Fitting a small binder to a helix-turn-helix protein

How does one small protein grip a surface that is oily in places, charged in others, and partly made of loops? That is the problem posed by this helix-turn-helix protein from Burkholderiales, whose sequence here may be just one domain. Nonpolar side chains favor burial, while charges and exposed backbone need partners to replace the water they give up. All structures and binding effects here are model predictions, not experimental findings.

Target sequence: MAGRGRYKVDRRDAGSFIQLPLAVLNSAAYLRLSASAKVLLIDVVSQYKGDNNGKLLTGWRIMSEDRGWTSRTTLFKAKTELLDSGLLFETRKGARPNKSSWCAATWWALDWTPDMDIKEQSFPRGQYRDRQPVKINPLSPETGQARAA

Starting binder: GKMVLIKAYNPTPKQAKERLELLRKYSKKFAKKGINGISYVGLYKEKDGTYSLTIIVVDWDNLPKEFKEFVEFIVKKFNAKAILINDDDDDQ

This is the structural model for those sequences.
Amino acid sequence: MAGRGRYKVDRRDAGSFIQLPLAVLNSAAYLRLSASAKVLLIDVVSQYKGDNNGKLLTGWRIMSEDRGWTSRTTLFKAKTELLDSGLLFETRKGARPNKSSWCAATWWALDWTPDMDIKEQSFPRGQYRDRQPVKINPLSPETGQARAA
Amino acid sequence: GKMVLIKAYNPTPKQAKERLELLRKYSKKFAKKGINGISYVGLYKEKDGTYSLTIIVVDWDNLPKEFKEFVEFIVKKFNAKAILINDDDDDQ
């Protein structure tokens, strides 16, 4: 126990974790996200197992049943933000009755399979760095800034 | 309620500015009447210098006819693609 020499193992809870690079968390793409979109990003990338980047799920059923989401509209807006930002990419469109939408985080390599809507070489890795948010959610009747508490 | 996703592709910088101003102007007009149907507007500059504009309209079935006509007008004016999102479709 004391002879391991690795403070990280002894100073942290056991179990798996997800990697969120600071380059992602400090990007304009991430910083301009709504609170709900930031939460959705966590709930999506928490599904990553090392070999399934491109089959991550965003649908209402899994999010409401497993991740505590309570508003379809808020979930859809959050997903749209993530896709627009380039942090997520949709690798397969969902379709009625049972075809789920699939997504990939763009800071990981795509775990491509032939049943995706995209060719492997067309995956826009790092797209969030290439898109510049110009105007996000600007249409309130007033351009109010956040007030000091 | 049902949502409408509107996507306009490749506006020039001038078109993007004009489209945002039009959306801002009419959103203020409708908000004075208590009508608030647009929940999201996203404008990004792409790597190739073109722009993308995304709009989400919420609670479609309960919006007044005049607001729905405005949405149809902007879809046509922006040469945009509009997709109606039913509750069942979100599960996908």

Each trial mutates the baseline, the best binder so far, which at first is the starting design.

What does G42W/D90W do? It is predicted to weaken binding. The binder's Gly42, in strand 2, and Asp90, in the tail, only graze the target. Trp42 reaches target Arg32 and Pro133, and Trp90 meets target Trp60, Arg72 and Phe76. However, binder Leu5, Tyr40 and Val41 each lose a contact, so the added bulk may disturb the existing fit.

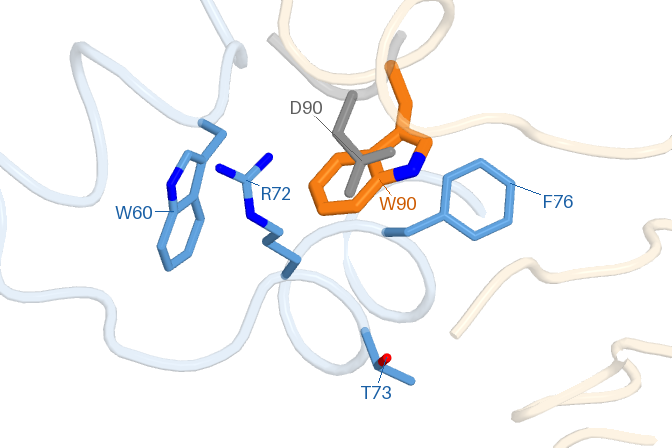
D90W near target Trp60, Arg72 and Phe76, with the old side chain gray, the new one orange and target residues blue. Throughout, dashed lines are the polar contacts of just the one model drawn; the text follows the consensus of the predictions, so the two can differ.

How does L23R/K47T/Y51N/Q92Y fare? Predicted binding weakens sharply, and no reliable bound arrangement emerges. In the baseline, binder Leu23 brushes target Leu139, Lys47 rests on target Asp130, Tyr51 covers target Val134, and Gln92 hydrogen-bonds to the target's Lys99 backbone. Any of these replacements could be responsible.

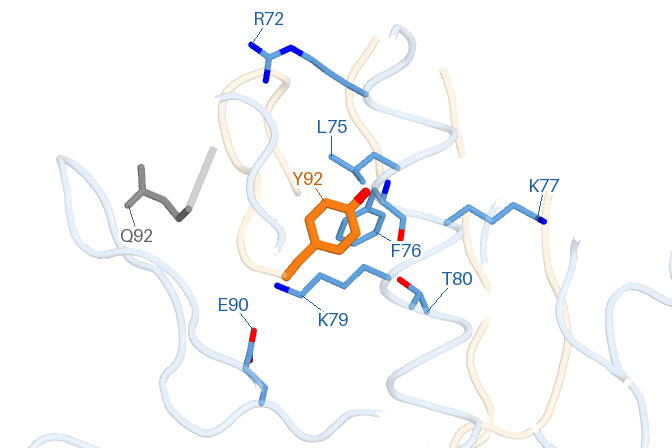
Q92Y overlaid on the earlier pose, near target Arg72, Phe76 and Lys79.

What about E46N/D87E? This pair is predicted to strengthen binding and becomes the baseline. Binder Asn46 gives up Glu46's salt bridge to target Arg131, and Glu87 loses Asp87's hydrogen bond to target Arg72. Meanwhile, binder Asp91 gains a backbone hydrogen bond with target Arg61. The tail may sit better, though the contacts do not fully explain the gain.

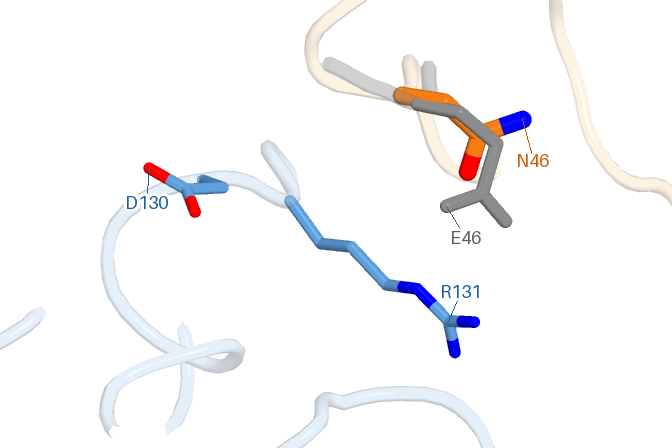
E46N beside target Asp130 and Arg131.

What happens with L23M/R24P, in helix 1? The model predicts much weaker binding. Both original residues lie against target Leu139, whereas Met23 has no lasting contact and Pro24 meets target Asn137. The binder shifts, and its Ile38 also leaves Leu139. Proline cannot donate a backbone hydrogen bond, so it may distort the helix.

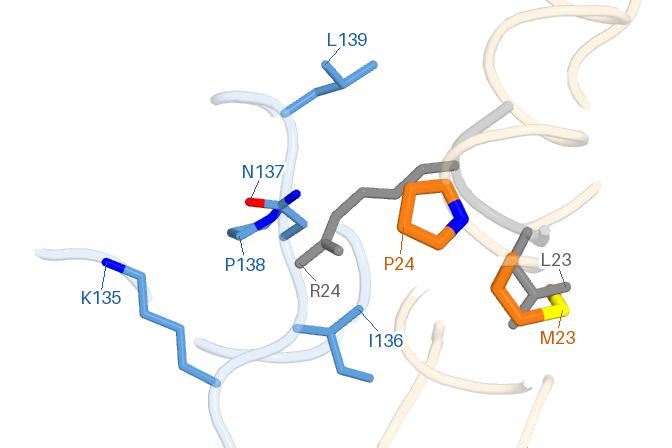
R24P and L23M near the target loop from Lys135 to Leu139.

Where does M3K/Y40F/V41I/Y44K lead? To a large predicted loss of binding, with no trustworthy placement. Binder Met3 had covered target Thr73 and Phe76, while Tyr40 and Val41 met the target around Asn137. Binder Tyr44 had spanned target Asp84, Ser85, Arg131 and Pro133. Lysine probably stands in poorly for the nonpolar methionine or the broad ring.

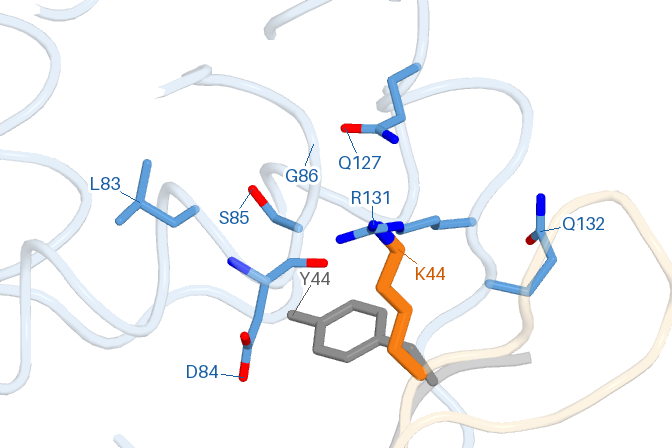
Y44K overlaid on the earlier pose, near target Asp84, Ser85 and Arg131.

And V41I/G42D/T54E/I56F? Binding is again predicted to weaken greatly, leaving the complex uncertain. Binder Val41 and Gly42 run along the target loop. In strand 3, Thr54 hydrogen-bonds to target Asp84, and Ile56 fits against target Phe76, Lys77 and Thr80. Glutamate could repel Asp84, and phenylalanine could crowd the helix.

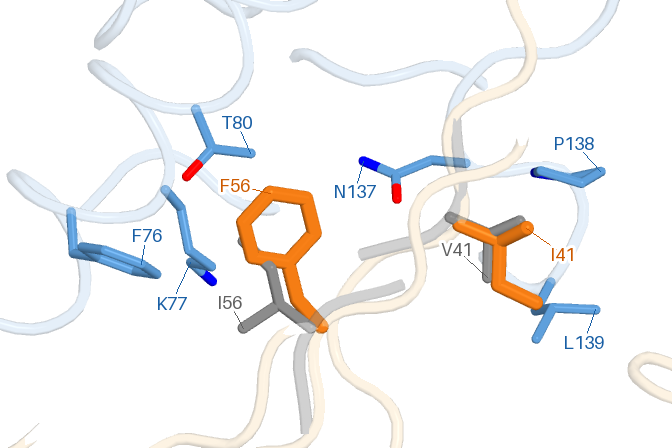
V41I and I56F overlaid on the earlier pose, near target Phe76, Thr80 and Leu139.

What comes of K7Y/Y44L/I85M/D90E? Predicted binding falls steeply, and the binder cannot be placed with confidence. Tyrosine cannot reproduce binder Lys7's salt bridge to target Asp84, and leucine lacks Tyr44's flat face. Binder Ile85's contact with target Phe76 and Asp90's backbone bond to target Trp60 are also at stake, so the cause is unresolved.

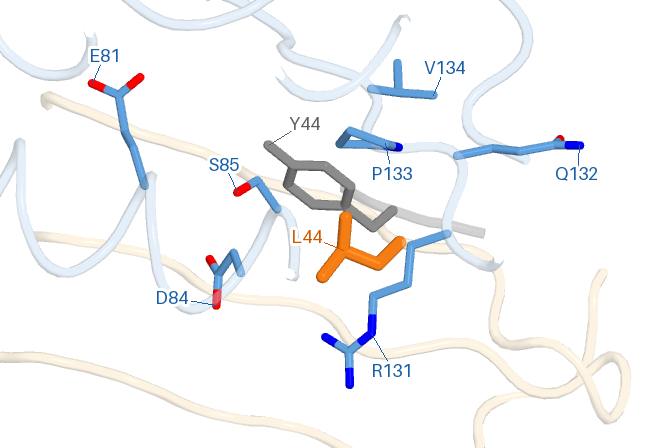
Y44L among target Asp84, Ser85, Arg131 and Pro133.

How does the binder respond to V41E/D90K? It is predicted to bind far more weakly. Binder Val41 had touched target Pro138 and Leu139 and bonded through its backbone to Asn137, but Glu41 meets only Ile136. Binder Lys90 loses the bond to target Trp60 and brushes Arg72. A carboxylate in an oily patch and a lysine beside arginine are both plausible costs.

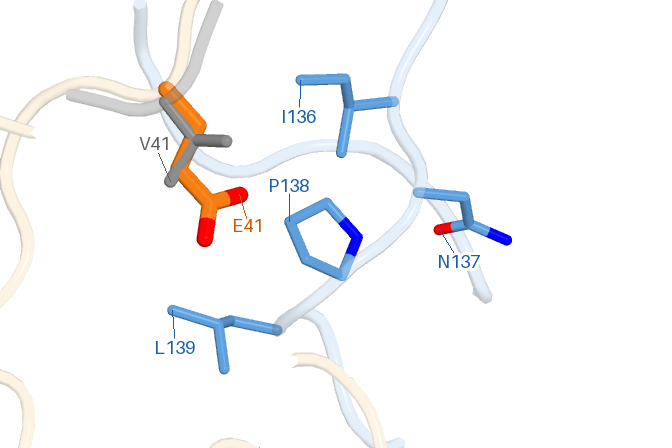
V41E beside target Ile136, Asn137, Pro138 and Leu139.

What is the effect of K7N/Q92S? These mutations are predicted to weaken binding. Neutral Asn7 loses the binder's salt bridge to target Asp84. Ser92 leaves Gln92's place by target Lys99 and Ser100, and binder Asp91 loses its salt bridge to target Arg72. The missing charge pairs may account for the decline.

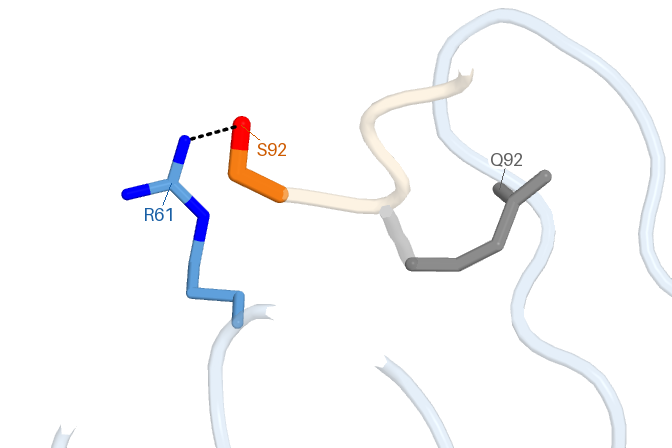
Q92S near target Arg61, with the old binder overlaid on the new pose.

What does N10L/P13A/K45L/D88K bring? Stronger predicted binding, and it becomes the baseline. Binder positions 10 and 13 have no stable target contact before or after, and Leu45 keeps Lys45's backbone bond to target Gln132. Lys88 adds a backbone hydrogen bond to target Arg96, which Asp88 only skimmed. Binder Val41 loses its bonds to target Asn137, but Arg24 gains one, and Leu20 and Leu43 settle against target Ile136. The rearrangement may help, though no single mutation can be credited.

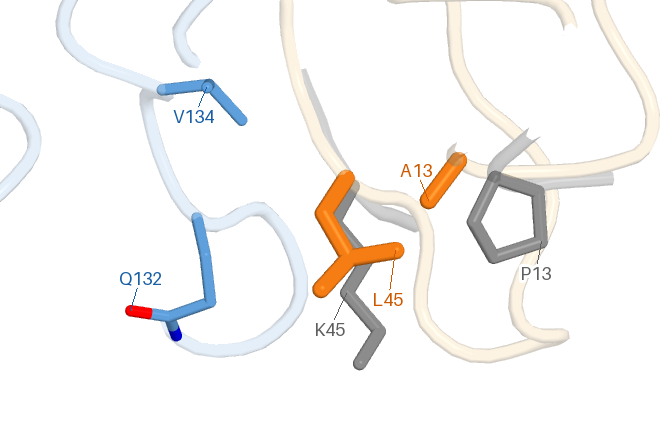
K45L and P13A, shown with target Gln132 and Val134.

How about N36D/Y44A? Here binding is predicted to weaken severely. Binder position 36, in a loop, only skirts target Glu142 either way. Ala44, however, loses the tyrosine's contacts with target Asp84, Ser85 and Arg131 and hardly reaches Pro133. The missing ring is the likelier cause, since it bridges a target helix and loop.

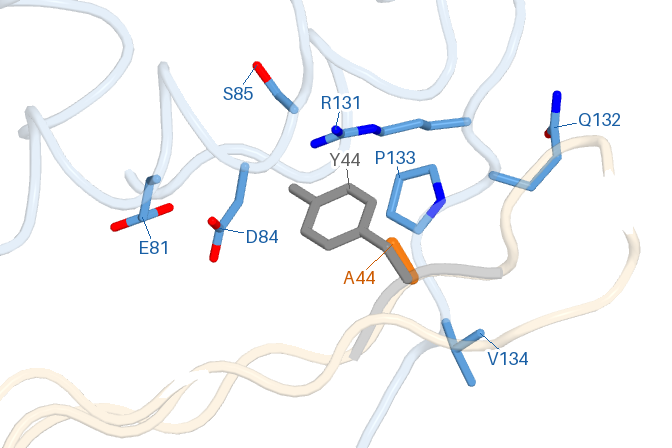
Y44A amid target Asp84, Ser85, Arg131 and Pro133.

What follows from V41I/D91N? Predicted binding is essentially unchanged, and the baseline stays. Binder Ile41 keeps valine's contacts with target Ile136 and Leu139, suggesting that V41I was not the main trouble in earlier trials. Binder Asn91 moves from target Trp60, Arg61 and Arg72 to the loop around Pro97. Binder Asp90 takes over the Arg72 salt bridge, which may compensate.

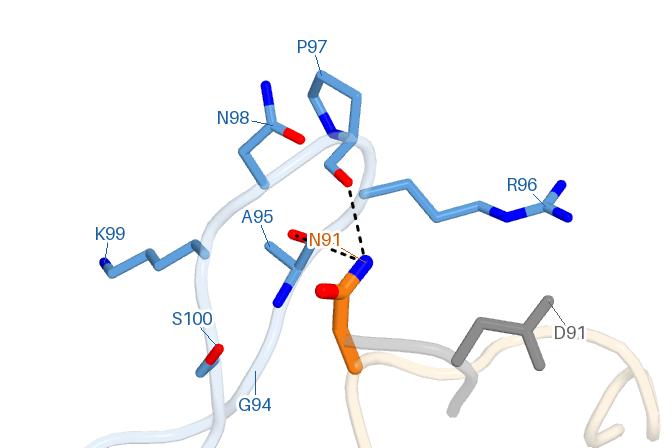
D91N along target Gly94 to Ser100, with the old binder overlaid on the new pose.

What does L23K/A31N/K88Y/D89Y change? It is predicted to weaken binding greatly. The binder shifts, and none of the new residues holds a target contact. Binder Leu23 had touched target Leu139, Ala31 had grazed target Ser140, and Lys88 and Asp89 had held target Arg96 by a hydrogen bond and a salt bridge. Losing both regions probably outweighs new contacts at target Asp84.

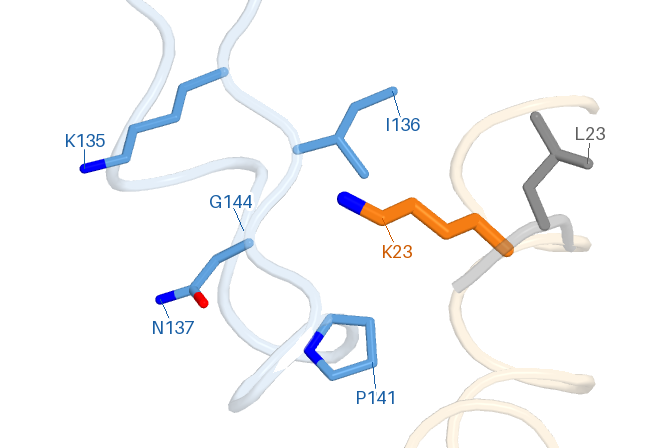
L23K near target Ile136 and Asn137, with the old binder overlaid on the new pose.

How does K28P/V41A turn out? The prediction is weaker binding. Binder Pro28 touches target Leu139, Ser140 and Pro141, more than Lys28 did, but Ala41 loses Leu139 and scarcely reaches Ile136. Binder Arg24 also loses its bond to target Asn137. Alanine may be too small, and proline may strain helix 1.

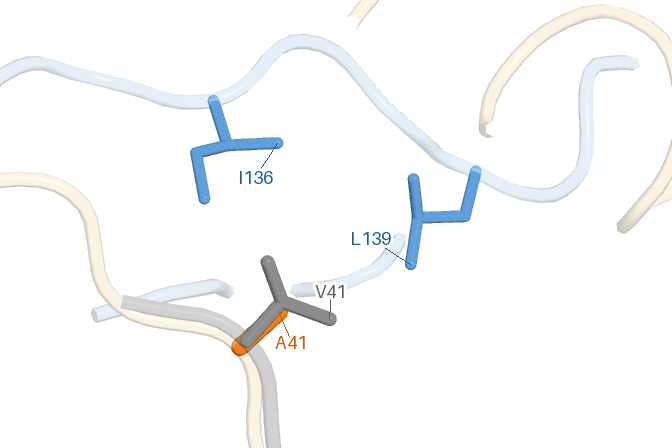
V41A facing target Ile136 and Leu139.

And I38T/S39E/D59N/N62D? Predicted binding stays about level, so the baseline is kept. Binder Thr38 largely gives up Ile38's contact with target Leu139, while Glu39 gains one with target Thr73 that Ser39 lacked. Binder loop positions 59 and 62 remain without lasting contacts. These changes may be minor or may cancel.

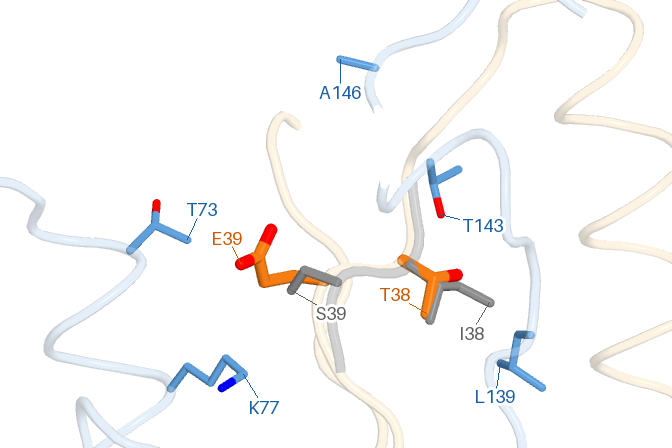
S39E and I38T near target Thr73, Lys77 and Leu139.

The best design overall carries N10L/P13A/K45L/E46N/D87E/D88K. It is predicted to bind more strongly than the starting design, with a confidently modelled interface.

Final binder: GKMVLIKAYLPTAKQAKERLELLRKYSKKFAKKGINGISYVGLYLNKDGTYSLTIIVVDWDNLPKEFKEFVEFIVKKFNAKAILINEKDDDQ

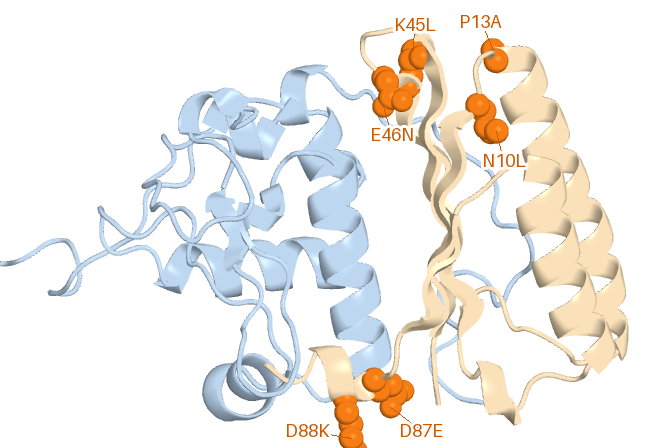
The final complex, with the target pale blue, the binder pale orange and side chains that differ from the start as orange spheres.

What does this target want? Because every trial combines mutations, the lessons for individual positions are inferences. The predictions favor a binder strand that pairs with the target's loop, using the backbones of Leu43 and Leu45 against target Val134 and Gln132. On that strand, they favor the broad ring of Tyr44 and a branched nonpolar residue, valine or isoleucine, at position 41. Binder Leu20, Leu23 and Val41 cover the target's oily Ile136 and Leu139, while binder Met3, Leu5, Ile56 and Ile85 surround target Phe76.

For polar contacts, the predictions favor positive Lys7 and hydrogen-bonding Thr54 opposite target Asp84, and binder Arg24 reaching the target's Asn137 backbone. They also favor acidic tail residues, Asp89 facing target Arg96 and Asp90 or Asp91 facing target Arg72. They argue against replacing the binder's Tyr44, Leu23 or Lys7, putting a charge or alanine at position 41, enlarging Gly42, or adding proline within helix 1.